Side-chain recognition between a minibinder and a Microbacterium aspartyl protease family protein

The target is an aspartyl protease family protein from Microbacterium, possibly a single domain of it: MLLGLDVLRRHRLDFRFSVPQLVLDADSPVDERRALVQSSRGHPYVEVARADGAWPAIWDSGASVSVIDRGVVARHPELFHPAGEAEGTDASGAANELPLVLLPEVSIGGRRFPPSIAAVADIAALARPDDPGFELILGMPMLRHADWALDLREGWWGYLA

The starting binder has the sequence: MKYLVLLSKSEFESSSSDAGIHVRADDKSLIIEFGADGDLPDKDAPIRPDEDFEKEVEVDDDTRYRVRIRPEGDFLPIEITRL

Co-folded model of the target and the binder:
């Protein structure tokens, strides 16, 4: 399983990747409490913004690489640069040789994240019909640039100082 | 009750064989910290690919957790059980 959160609807989780540490039920302040969208199974979503659009993304600390939907790359080829290929496990758990692209700089909750390598795969079809759609799996290469609080019970997230 | 947090191991490994885990309470918070020996002077255990880490921690009078970590390939499954 590549998703990093499959539990904790009763708790706040602080992912301090800068230390690194995982903290359960801290009360440290966050910069801003932002609404957290969750799937029926509790997977947290964030919006990954660009100047002229946004990608709904699954926040996945268990993903060693981010994954962008093939359809997004096909519709917006000017946003991505080819970066080779890698064998890896996609969101479905299957081992594949996947194209790599360089994602552009993006903004998440008003914070800028640098360009990052992502694998290209058919991930948009994996959403359950009654769950929110997603076009990106936001993996550790991107997540490690910030410290995050996710409160799955209260339904908010924010950046830790 | 049992919780599972799955992390990518590659972001937490030191290049040193001395990488370790420290599990503690701080007020009502459960803290699981990773790092090299110099960064973790109170390390409970080194990270081993074929060895379970397990520790019980009391965070207040009525709340105890068992933390179990068994690294698997590129993953660091962190099992947290409220006892």

All structures and effects described here are computed predictions, and none has been checked by experiment.

The first round makes the substitution Y3E in the binder's first strand. There is reason to expect that it strengthens binding. The tyrosine lies against target L8 and H11 and hydrogen-bonds to H11. Glutamate gives up L8 but keeps both interactions with the histidine, while binder Y65 and I80 reach target H11 and L24, respectively. The smaller side chain may let these neighbours settle closer, and its charge may suit the nearby target R10. Y3E enters the parent sequence, the best design so far, on which each new round is built and against which it is judged.

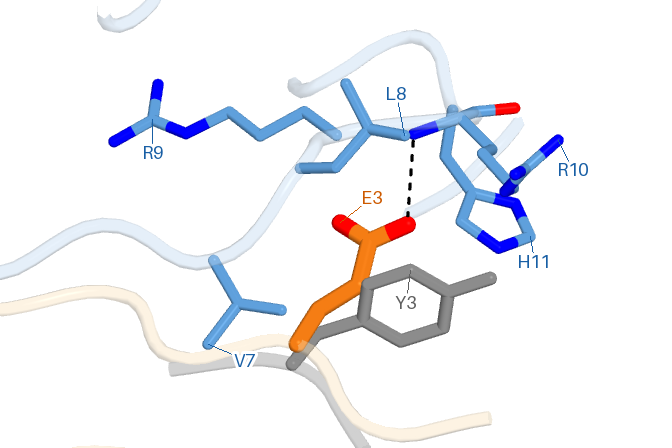
Y3E beside target L8, R10 and H11, with the old side chain in gray, the new one in orange and target residues in blue. In every panel, a dashed line is a polar contact in that particular model; the text goes by what most predictions agree on, which may be fewer bonds.

The next round pairs L4E with F34Q, and the combination is predicted to be detrimental. Binder L4 only grazes target D6 and V7, but a glutamate there brings negative charge close to D6. In the third strand, Q34 keeps the backbone hydrogen bond to target P20. Binder F12 also loses contact with target F17. Charge repulsion is a plausible cause, although the two substitutions cannot be separated.

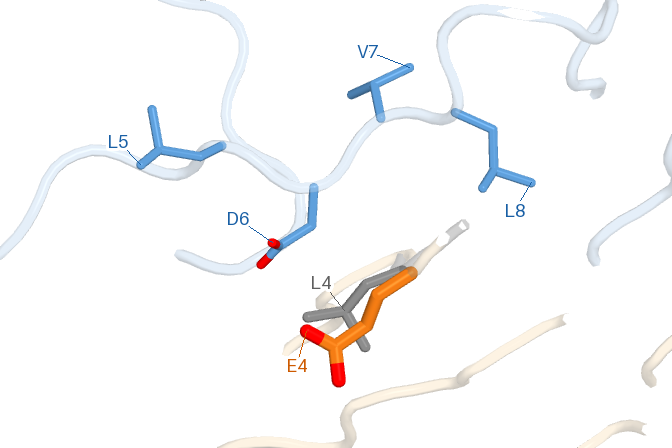
L4E near target D6 and V7.

With E3W and I32T introduced, the predicted affinity falls sharply. Tryptophan abandons target H11 for the hydrophobic group of L5, L8, L13 and F15. Threonine keeps the backbone hydrogen bond to target L22 but loses the isoleucine's packing against it. The binder shifts, and its L6 loses backbone hydrogen bonds to target S61 and G62. The bulky ring may displace the first strand, or the more polar threonine may loosen the third.

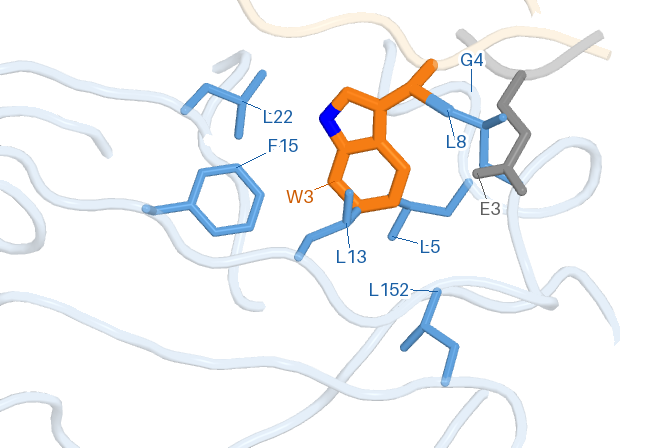
E3W among target L5, L8, L13 and F15.

There is reason to expect that E3R, made alone, weakens binding. Arginine lies along target L8, R10 and H11, but it lacks the glutamate's hydrogen bond to H11 and puts a positive charge near R10. The contacts that binder Y65 and I80 gained with Y3E disappear. This edge of the site appears to prefer a compact acid to a long base.

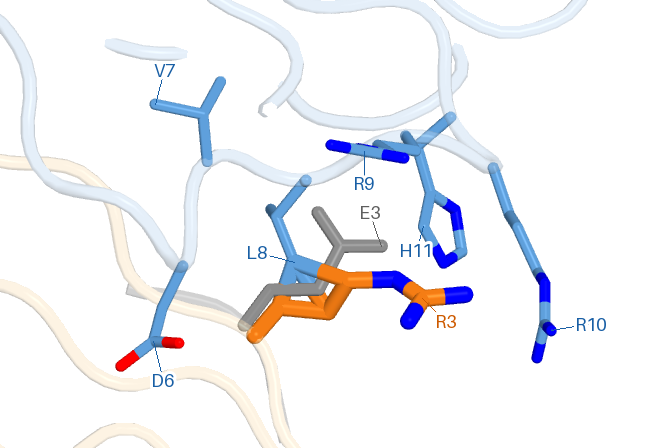
E3R beside target L8, R10 and H11.

For binding to the target, L6V is predicted to be neutral. The shorter valine no longer touches target G4, yet the backbone hydrogen bonds to target S61 and G62 remain. Elsewhere, binder F34 gains contact with target P20 and binder F12 loses target F17. Position 6 seems to contribute mainly through its backbone, and the parent sequence keeps leucine.

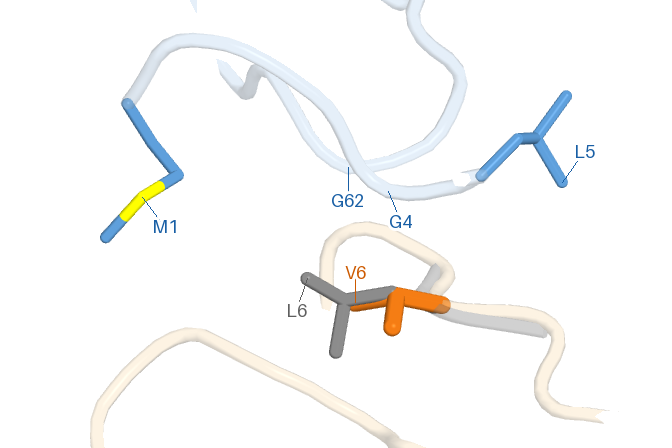
L6V near target G4 and G62.

With L30F introduced in the third strand, the predicted affinity drops steeply. The leucine rests against target L24, and the two residues are also joined by backbone hydrogen bonding. The phenylalanine variant cannot be placed on the target with confidence, so its contacts are unknown. A rigid ring may fit poorly where a branched aliphatic side chain fits well.

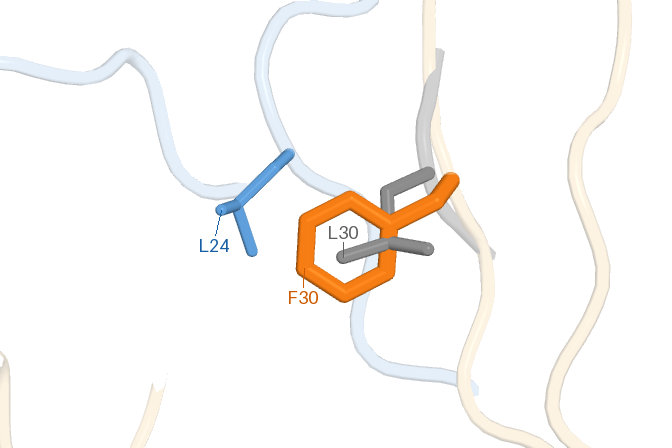
L30F with target L24.

The following round combines L30F with E33D, and there is reason to expect much weaker binding. Here F30 retains both the packing and the backbone bond with target L24. Aspartate hydrogen-bonds to target Q21, replacing the glutamate's packing on V19 and Q21, while binder S29 loses its hydrogen bond to the backbone of target D25. Since L30F alone is heavily penalized, the result says little about E33D.

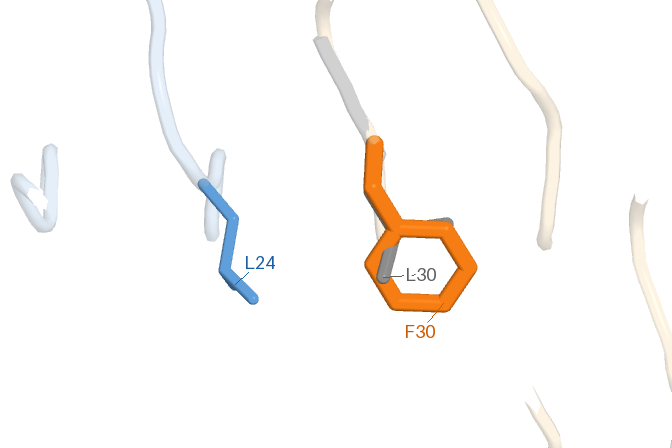
L30F, made together with E33D, beside target L24.

Together, K2M and L30M are predicted to be detrimental. Binder K2, in the opening loop, just brushes target V7, and methionine there finds no lasting contact. M30 preserves the leucine's interactions with target L24. The contacts do not explain the loss, which could come from either substitution. The parent sequence still carries only Y3E.

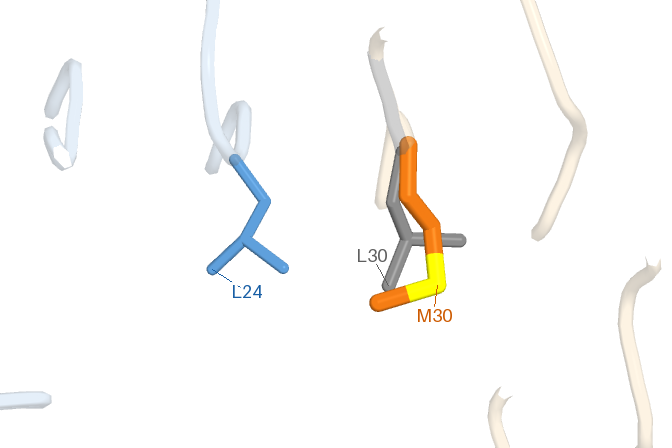
L30M beside target L24.

With E11F introduced in the binder's first helix, the predicted affinity rises. The glutamate touches target M140 and forms a salt bridge with R144. Phenylalanine sacrifices that bridge, keeps M140 and extends to target F17 and P20, both of which binder F12 relinquishes. Covering this hydrophobic patch with a ring plausibly outweighs an ion pair that must compete with water. E11F joins the parent sequence.

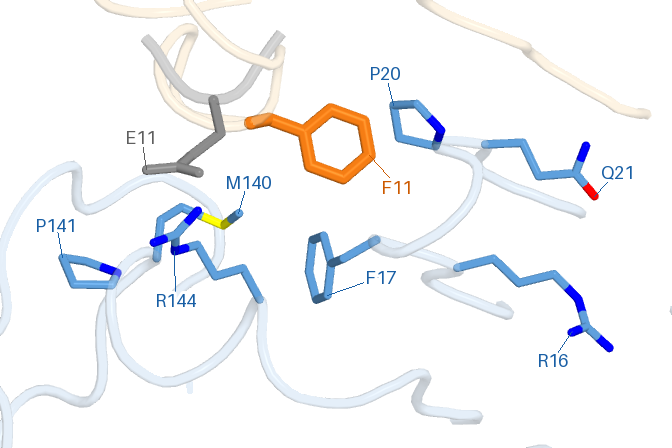
E11F among target F17, P20, M140 and R144.

L30F is then made in the new parent sequence, and there is reason to expect that it weakens binding greatly. Like leucine, the phenylalanine packs against target L24 and keeps the backbone bond to it, so the contacts offer no explanation. The recurring penalty in different backgrounds suggests a problem of shape, either at the interface or within the binder.

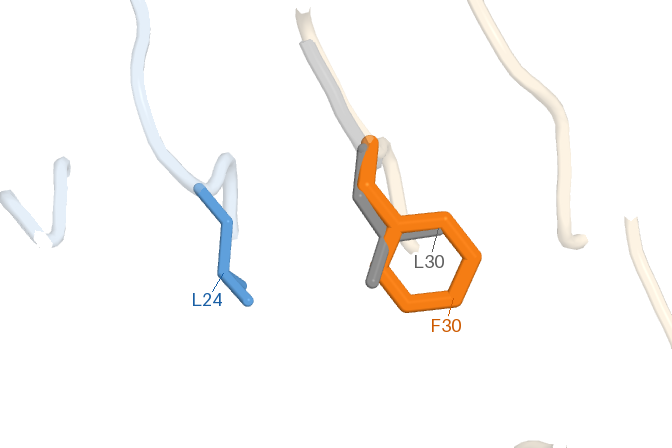
L30F in the E11F background, next to target L24.

For binding to the target, M1E is predicted to be neutral. The binder's terminal methionine leans on target R10, and glutamate keeps that contact while adding a salt bridge. Binder L6, however, loses its backbone bond to target G62. The changes may cancel, or an ion pair at a mobile chain end may be worth little. The substitution is not retained.

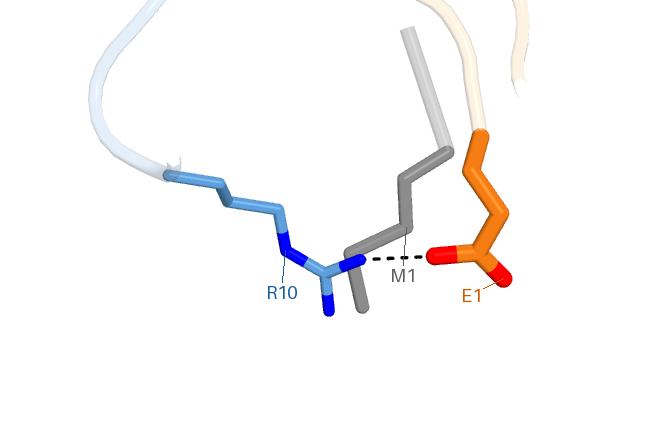
M1E beside target R10.

With E33D and F34Y introduced, the predicted affinity falls. In this parent sequence, E33 both packs on target Q21 and hydrogen-bonds to it, whereas the shorter aspartate only packs. Y34 still touches target P20 but loses the backbone bond, and binder S29 loses its bond to target D25. Binder F11 and F12 gain contacts with target L22 and P20, respectively, but these apparently fail to offset a less well anchored third strand. Neither substitution can be singled out.

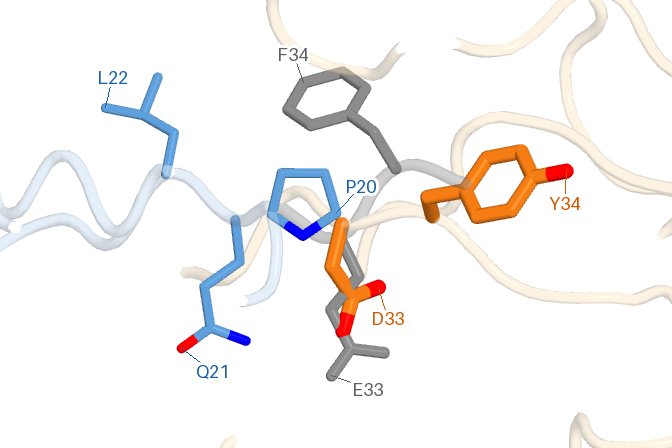
E33D and F34Y along target P20, Q21 and L22.

There is reason to expect that F34S makes binding neither stronger nor weaker. Serine loses the backbone bond to target P20 and scarcely reaches that residue. Binder F11 also leaves P20 and takes up target F15 and L22, which may compensate. The ring at position 34 thus appears dispensable in this background, although the parent sequence keeps it.

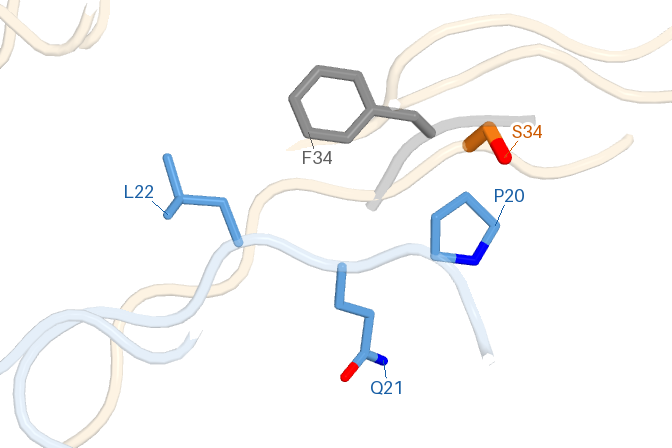
F34S near target P20, Q21 and L22.

For binding to the target, E33F is predicted to be detrimental. The ring lies on target V19 and Q21 but cannot reproduce the glutamate's hydrogen bond to Q21. New contacts from binder V5 to target L13, and from binder S10 to target S64, do not rescue it. A polar partner probably suits the glutamine amide better than added hydrophobic surface does.

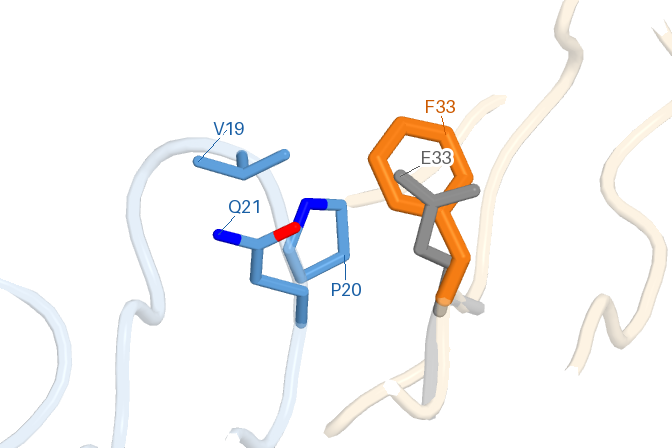
E33F against target V19 and Q21.

With V5I and F11D introduced, the predicted affinity holds steady. Isoleucine keeps the valine's contacts with target F15 and L22 and adds L13. Aspartate retains target M140 and restores a salt bridge to R144, leaving F17 and P20 to binder F12, which now touches M140 as well. The neighbouring ring or the larger isoleucine may make up for the loss of F11, but their shares are unknown. Neither substitution is carried forward.

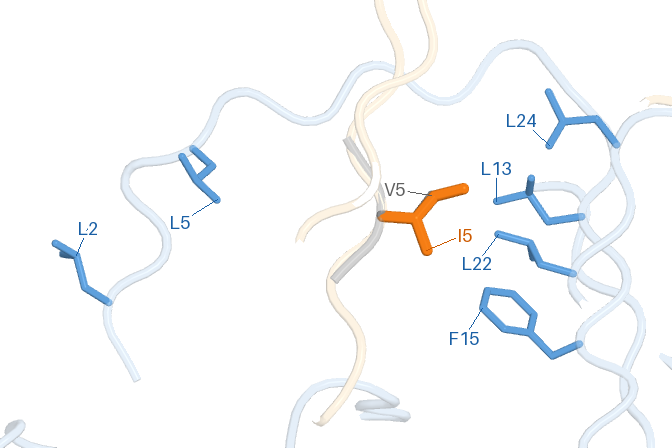
V5I among target L13, F15 and L22.

The next round pairs S8A with I31V, and there is reason to expect stronger binding. Alanine, in the first strand, keeps the serine's backbone bond to target S61 and its packing on G62 and S64. Valine, in the third, contacts target Q21 and V23 just as isoleucine does. Binder F11 newly rests against target R144. Slightly smaller side chains may allow a closer fit, but the contacts reveal little and neither substitution can take the credit alone. Both enter the parent sequence.

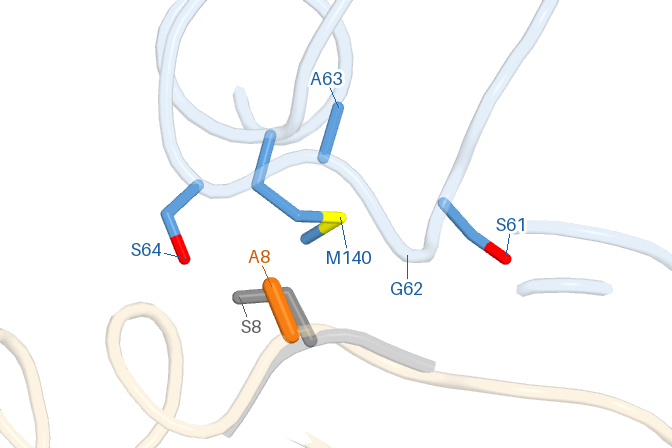
S8A beside target S61, G62 and S64.

For binding to the target, F12Y is predicted to be neutral. In this background neither ring stays in contact with the target, so the added hydroxyl has no evident partner there. Binder E3 gains a hydrogen bond to the backbone of target R10, while binder F11 slips away from target R144. The parent sequence is unchanged.

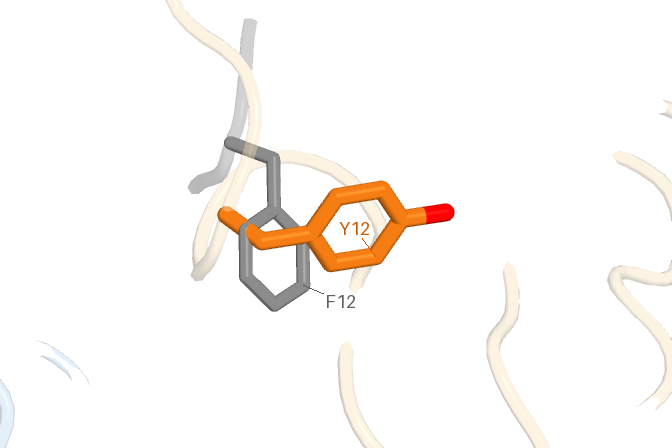
F12Y, with no target residue close enough to be drawn.

With E33L introduced, the predicted affinity falls sharply. The glutamate here packs on target Q21, whereas leucine only skims V19, P20 and Q21. A new hydrogen bond from binder Y65 to target D25 does not make up the difference. The contacts hardly account for so large a loss, but the result agrees with E33F in suggesting that this position favors a long polar side chain. E33 is retained.

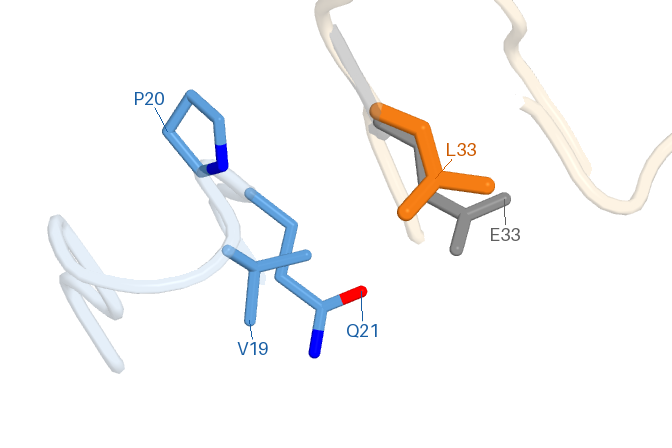
E33L near target V19, P20 and Q21.

The best design overall carries Y3E, S8A, E11F and I31V. It has a confidently modelled interface and is predicted to bind far better than the starting binder.

Its sequence is: MKELVLLAKSFFESSSSDAGIHVRADDKSLVIEFGADGDLPDKDAPIRPDEDFEKEVEVDDDTRYRVRIRPEGDFLPIEITRL

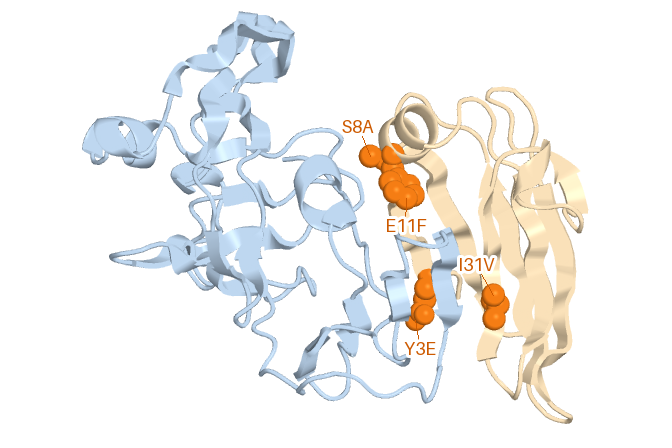
The final complex, with the target in pale blue, the binder in pale orange and the side chains that differ from the start as orange spheres.

On this target, the predictions favor a binder anchored through the backbones of two strands. In the final model, binder L4, L6 and A8 hydrogen-bond to target V7, S61 and G62, while binder L30, I32 and F34 pair with target L24, L22 and P20, and binder S29 bonds to target D25. Aliphatic side chains accompany these bonds: V5 against target L8, F15 and L22, L7 against F15, I32 against L22 and, most clearly, L30 against L24. Binder Y65 and I80 also cover target L24. Small residues at positions 8 and 31 are favored as a pair.

The helix is best served by a ring over target F17, P20 and M140. Phenylalanine at position 11 is preferred to glutamate, although aspartate is tolerated alongside V5I. Glutamate is favored at position 3, near target R10 and H11, even though its steady contact in the final model is with L8, and at position 33, against target Q21. Positions 1, 6, 12 and 34 each accept a substitution with little predicted effect.

The predictions argue against phenylalanine at position 30, hydrophobic replacements at position 33 and arginine at position 3. Less certainly, because they appear only in paired substitutions, they disfavor tryptophan at position 3, threonine at position 32 and an acid at position 4, next to target D6.